# Minibinder substitutions against a PAS domain-containing protein

The target is a PAS domain-containing protein from Pseudomonadota.

Target sequence: MQSFDAISTAALHGMDDAGLDALSYGVIGLDRNGLVVVYNATEAALAGLSRSRVVGGQFFDNIAQCMNNFMVAQRFEDEPELDAVIDFVLTLRMKPTPVKLRLLQTRDVPLRYVLVERDLAGR

Starting binder sequence: NGVSEKILKLFEKQAKKDYKMYKKEGYSDEEIYDLFLLQAIYVFKKNLTEESLKKFEKIITEVIENN

Predicted complex (target, then binder):
């Protein structure tokens, strides 16, 4: 099942770019060093950041410093098995945006995932 | 008590860092106050009590006034 709440880390890892781009929510995939490997078209459009400028960059240090904290980045370091949905306020490009984040990491998949669902009722 | 002292201390530490970042980006102190309050309310709403909210407001005020 591909919904924001139900998709698995393994399912995300097995999807090609076209499948990831078809999802209604943002998908950010990071290697274990924090480099962006996956940045789907939905997130690029809604965040206003191009995939080509984001992929290969240091996500928490340079792209999304608002997530470089105890609520998001630190959890990936502390929890080798992680599946959590949290409420969060993005401040990318000085645009405060209430979102739901889903933080996903399992030991058997090499990428960490941050899924972003923007609250349509709060838009 | 709805929000733990550990969370309040972590929030304060991050707010001190974020204040400097937001000032560099051009936010006013009023805008930063509103942003920090939105973050506290939205992120911790399930555990937010009147007492916890007052603690967040005090932390935010002190971060802005002292940094």
């Amino acid at each position: 099942m591909q919904s924001f709440d139900a998709i698995s880390t393994a399912a995300l890892h097995g999807m090609d770019d076209a499948g990831l781009d078809a999802l209604s929510y943002g998908v950010i995939g990071l290697d274990r060093n924090g480099l962006v490997v996956v940045y789907n078209a939905t997130e690029a459009a809604l965040a206003g950041l191009s995939r080509s400028r984001v992929v290969g960059g240091q996500f928490f240090d340079n792209i999304a410093q608002c997530m470089n904290n105890f609520m998001v980045a630190q959890r990936f370091e502390d929890e080798p098995e992680l599946d959590a949905v949290i409420d969060f306020v993005l401040t990318l490009r000085m645009k405060p945006t209430p979102v739901k984040l889903r933080l996903l990491q399992t030991r058997d998949v090499p990428l960490r995932y941050v899924l972003v669902e923007r609250d349509l009722a709060g838009r | 008590n709805g929000v733990s002292e550990k969370i309040l201390k972590l929030f304060e530490k991050q707010a001190k860092k974020d204040y400097k970042m937001y000032k560099k980006e051009g936010y006013s102190d009023e805008e930063i106050y509103d942003l920090f309050l939105l973050q506290a309310i939205y992120v911790f709403k399930k555990n937010l009590t009147e007492e916890s909210l007052k603690k967040f407001e005090k932390i935010i005020t002190e971060v802005i006034e002292n940094n």

All structures here are modeled, so every effect on binding is a prediction rather than a measurement.

## 1. F11W

With F11W in place, the binder is predicted to bind far better. Position 11, in helix 1, only grazes the target's loop residue F70, whether as phenylalanine or tryptophan. Elsewhere, binder V43 comes to rest against target F88. The larger ring may adjust how the helices sit, but these contacts hardly explain so large a gain. This candidate becomes the template.

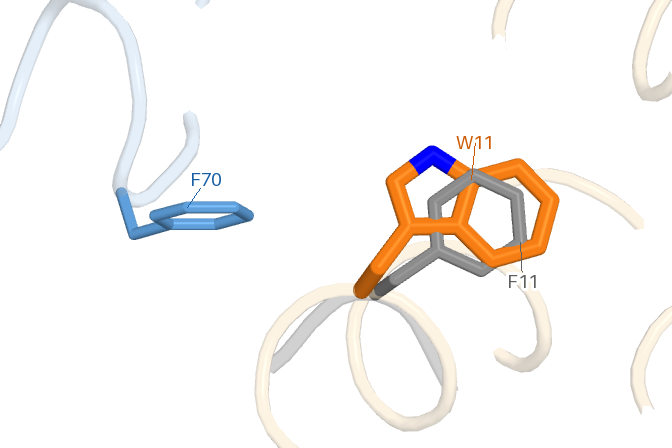
F11W beside target F70, with the old side chain in gray, the new one in orange and target residues in blue. Each close-up shows one of several predicted models, with close polar atoms joined by dashes; the text counts only contacts that most of the models share.

## 2. Y27L

Y27L is expected to leave affinity about where it is. The binder's loop tyrosine lies against target M94 and hydrogen-bonds to its backbone. Leucine keeps the nonpolar contact but cannot make the bond, while binder Y22 now also reaches M94. The bond therefore seems dispensable when the methionine stays covered. The template keeps Y27.

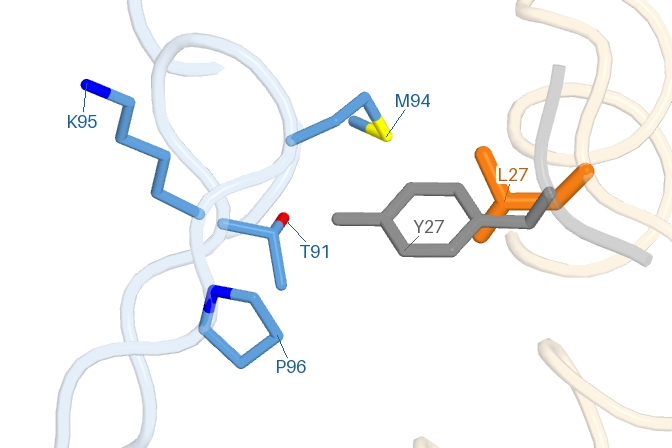
Y27L with target T91, M94, K95 and P96.

## 3. L10T + Q14E

L10T + Q14E is likely a major setback. Both helix 1 positions keep their partners, with T10 against target F70 and E14 against target N69 and F70, but binder V43 leaves target F88. A smaller, more polar residue and a new negative charge may suit the exposed phenyl ring poorly, though their effects cannot be separated. Neither is kept.

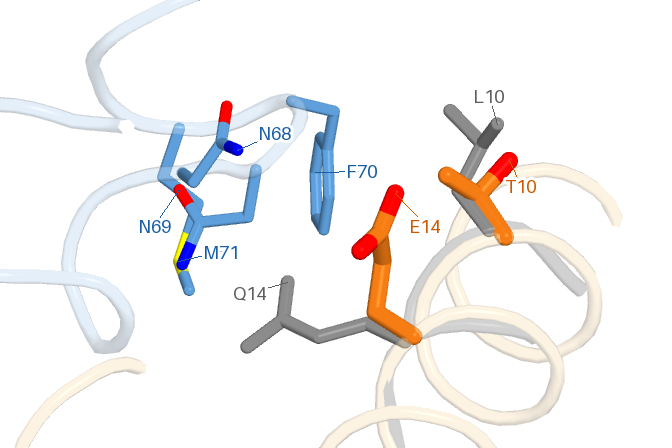
L10T + Q14E with target N68, N69, F70 and M71.

## 4. Q14M + L38Y

The binder bearing Q14M + L38Y is predicted to stick better than the template. Methionine keeps glutamine's contacts with target N69 and F70 and extends to M71. In helix 2, tyrosine takes over leucine's place against target V89. Binder W11 settles onto target F70, while binder V43 loses its hold on target F88. Broader nonpolar coverage may help, but the gain belongs to the pair, which enters the template.

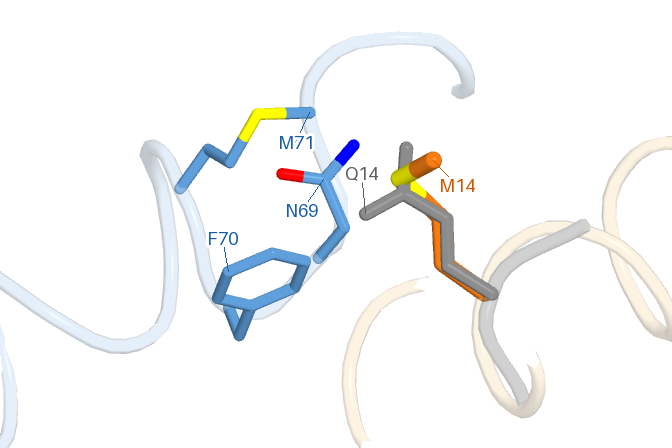
Q14M with target N69, F70 and M71.

## 5. L10F + K17F + Y27F + L35I

Relative to the template, L10F + K17F + Y27F + L35I greatly weakens the predicted association. No reliable bound arrangement emerges, so the new contacts are unknown. In the template, L10 meets target F70, and L35 meets target T91 and P96. K17 and Y27 hydrogen-bond to the backbones of target N68 and M94, respectively, which phenylalanine side chains cannot do. No single cause is identifiable, and the template stands.

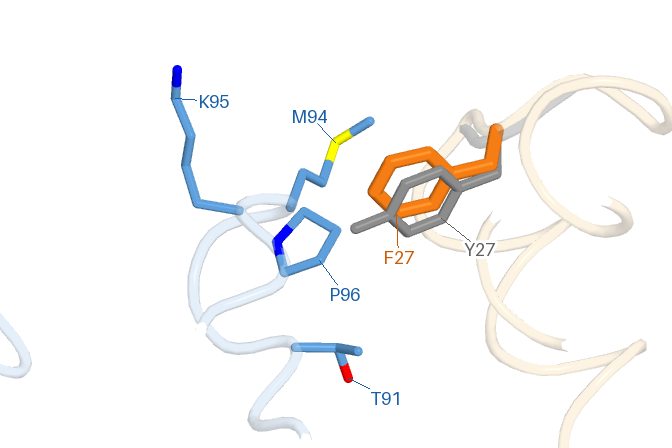
Y27F, with the variant laid onto the template's pose, near target T91, M94, K95 and P96.

## 6. M14Q + E57K

The thing to know about M14Q + E57K is that it weakens the modeled interaction. Glutamine still meets target N69 and F70 but gives up M71. Position 57, in helix 3, has no lasting contact with the target in either form. The lost contact could matter, as could an indirect effect of reversing the charge. Both substitutions are dropped.

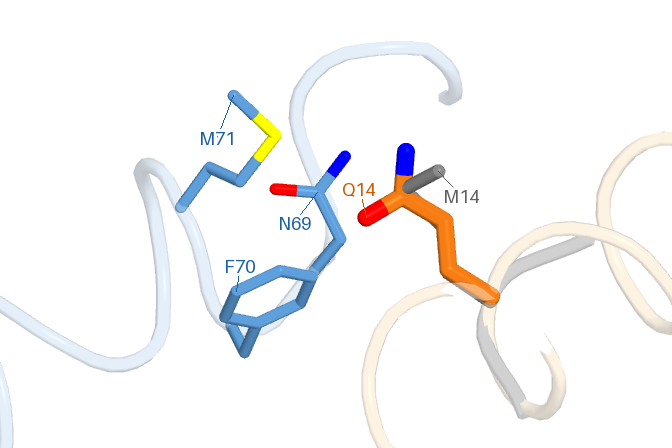
M14Q with target N69, F70 and M71.

## 7. K17D + M21Y + Y27N + Y42W

With K17D + M21Y + Y27N + Y42W, predicted binding is far worse. D17 loses lysine's hydrogen bond to the target N68 backbone. Y21 keeps target Q65 but loses C66, and N27 touches target M94 without bonding to its backbone.

In helix 2, W42 retains tyrosine's contacts with target D87, F88, V89 and P98 and its bond to the V99 backbone, adding a bond to the F88 backbone. Binder Y38 also reaches target P96. The losses may outweigh these additions, or tryptophan may itself fit poorly. The template is unchanged.

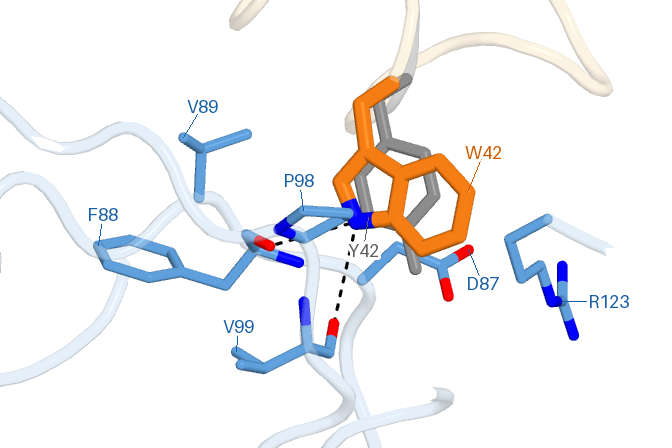
Y42W with target D87, F88, V89, P98, V99 and R123.

## 8. M14L + E25W + Y42I + K45N

M14L + E25W + Y42I + K45N is expected to lower affinity sharply, and the model cannot place this binder with confidence. In the template, M14 covers target N69 through M71, and E25 only brushes target T91 and M94. Isoleucine removes the ring that Y42 lays across the target's strands, and asparagine removes the charge behind K45's salt bridge to target D87. Either loss could be costly, but neither is isolated. Nothing carries forward.

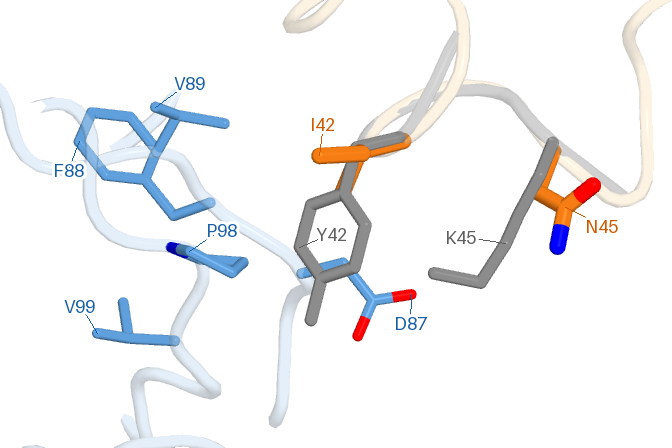
Y42I + K45N, with the variant laid onto the template's pose, near target D87, F88, V89, P98 and V99.

## 9. V43A

V43A is likely a wash for predicted binding. This helix 2 valine only skims target M71, D87 and F88, and alanine still skims the first two. Binder I7 meanwhile closes onto target F70. The valine's extra bulk appears to contribute little here. The template keeps V43.

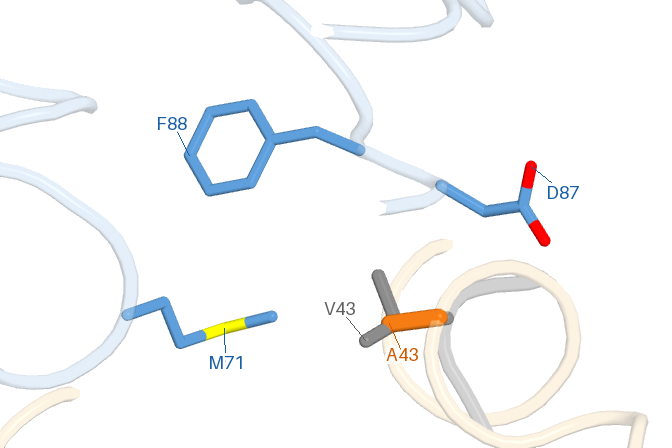
V43A with target M71, D87 and F88.

## 10. M14Q + V43A

The binder bearing M14Q + V43A is predicted to hold about as well as the template. Q14 again gives up target M71 while keeping N69 and F70, and A43 stays at the margin of the interface. Methionine at 14 thus looks dispensable, at least alongside A43, which cautions against blaming M14Q alone for candidate 6. The template stays.

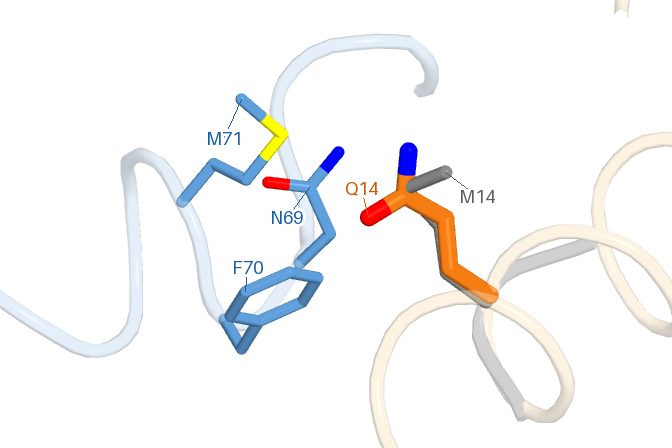
M14Q with target N69, F70 and M71.

## 11. Y22K + L35Y

Compared with the template, Y22K + L35Y leaves the modeled association much weaker. K22, in helix 1, keeps tyrosine's contact with target T91 and forms a hydrogen bond to it. Y35, in helix 2, keeps target T91 but trades P96 for V89. The uncharged patch around T91 may prefer a ring at 22 and a compact leucine at 35, though the pair cannot show which matters more. Neither is adopted.

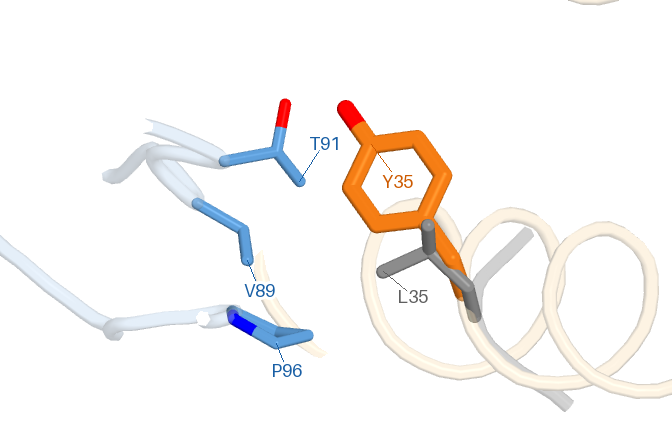
L35Y with target V89, T91 and P96.

## 12. L10M + Y42F

L10M + Y42F leaves the predicted interaction essentially alone. M10 lies against target F70 as leucine does. F42 keeps the contacts with target D87, F88, V89 and P98 and adds L120, but has no hydroxyl to bond to the V99 backbone. This suggests that the ring matters more than the hydroxyl, although the new contact or M10 could be compensating. The template retains L10 and Y42.

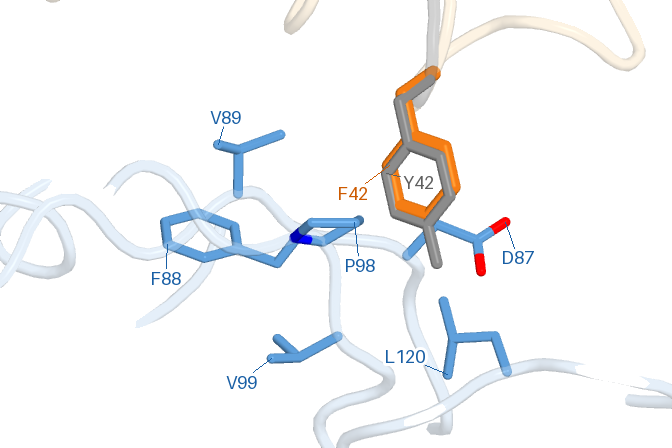
Y42F with target D87, F88, V89, P98, V99 and L120.

## 13. Y22N

With Y22N in place, the binder is expected to bind worse. Tyrosine rests against target T91, whereas the shorter asparagine scarcely reaches it. Since this substitution comes alone, it supports a need for enough side chain to cover T91. Reach may not be sufficient, as lysine makes contact in the much weaker candidate 11. Y22 stays.

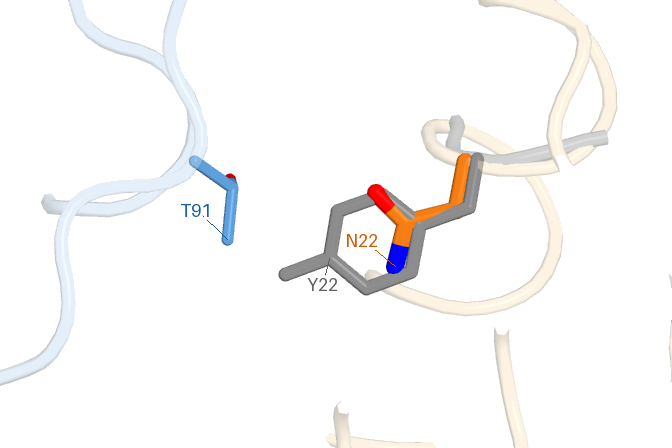
Y22N beside target T91.

## 14. I7L + Y42R

I7L + Y42R is expected to reduce affinity greatly. Position 7, in helix 1, grazes target F70 before and after. R42 keeps tyrosine's contacts and adds a salt bridge to target D87 and a hydrogen bond to the F88 backbone. Binder V43 and K45 come against target M71 and D87, respectively, while binder Q39 loses target V89.

The added bonds do not explain the decline. Burying a charge among nonpolar residues may cost more than they return, though I7L could contribute. The template is retained.

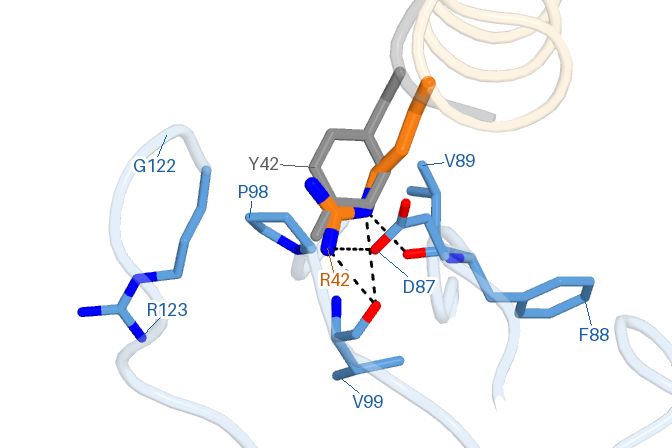
Y42R with target D87, F88, V89, P98, V99, G122 and R123.

## 15. I7T + M14Q + F36L + V43A

I7T + M14Q + F36L + V43A is likely an improvement in predicted binding. T7 sits against target F70, which isoleucine only grazes. Q14 gives up target M71, A43 remains marginal, and position 36 in helix 2 makes no lasting target contact either way. Elsewhere, binder Q39 hydrogen-bonds to the target V89 backbone, binder F44 meets target M71, and binder K45 lies against target D87.

Because M14Q + V43A is about neutral, the gain probably involves I7T, F36L or both, perhaps through a reseating of the helices. All four substitutions enter the template.

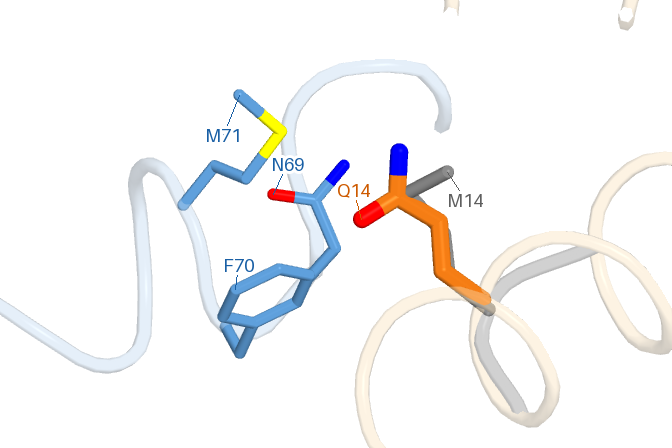
M14Q with target N69, F70 and M71.

## 16. Y42K

The binder bearing Y42K is predicted to stick far less well than the template, and no dependable complex is found. Tyrosine spans target D87, F88, V89 and P98 and bonds to the V99 backbone. A flexible, charged lysine presumably cannot replace that flat surface, even with an aspartate nearby. This isolated substitution gives the clearest evidence that position 42 matters. Y42 stays.

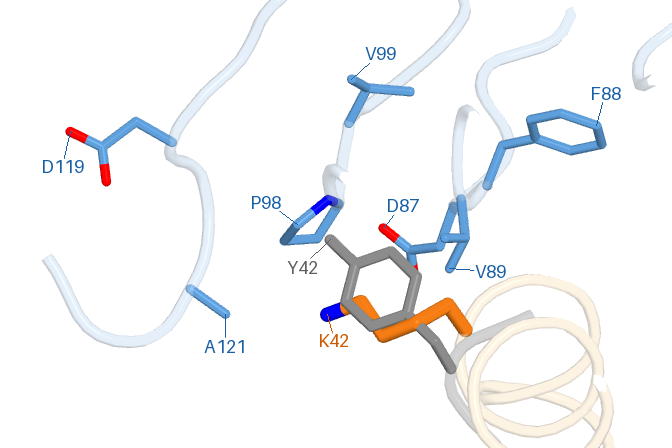
Y42K, with the variant near target D87, F88, V89, P98, V99, D119 and A121.

## What the target favors

The best design is candidate 15, predicted to bind far better than the start. It carries I7T, F11W, F36L, L38Y and V43A, with position 14 back at glutamine.

Final binder sequence: NGVSEKTLKLWEKQAKKDYKMYKKEGYSDEEIYDLLLYQAIYAFKKNLTEESLKKFEKIITEVIENN

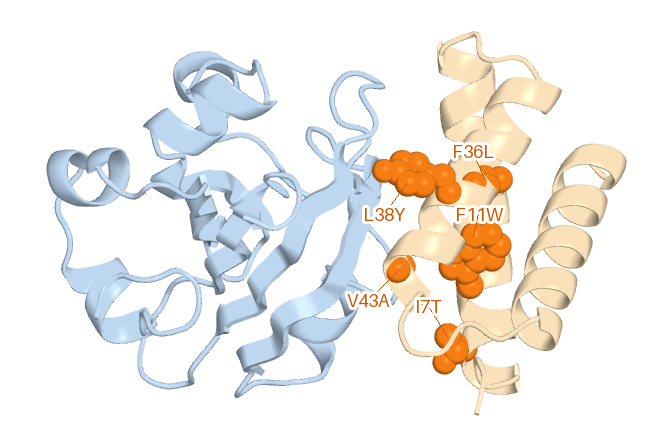
The final complex, with the target in pale blue, the binder in pale orange and side chains that differ from the start as orange spheres.

On the target's strands, the predictions favor tyrosine or phenylalanine at binder position 42, over target D87, F88, V89 and P98. Binder Y38 and Q39 flank it at target V89, and binder K45 sits at target D87. Lysine at 42 is strongly disfavored. Arginine, isoleucine and tryptophan also fare badly there, though only in combinations.

Around target F70, the models favor tryptophan at binder position 11 and accept leucine or methionine at 10 and glutamine or methionine at 14. Binder T7 joins this group, and further along the helix K17 bonds to the target N68 backbone and M21 covers target Q65 and C66.

At target T91, M94 and P96, the predictions favor keeping binder Y22 and L35, with tyrosine or leucine at 27. They argue against shortening residue 22, against L10T + Q14E, and against trading uncharged packing for charged side chains simply to gain a hydrogen bond or salt bridge.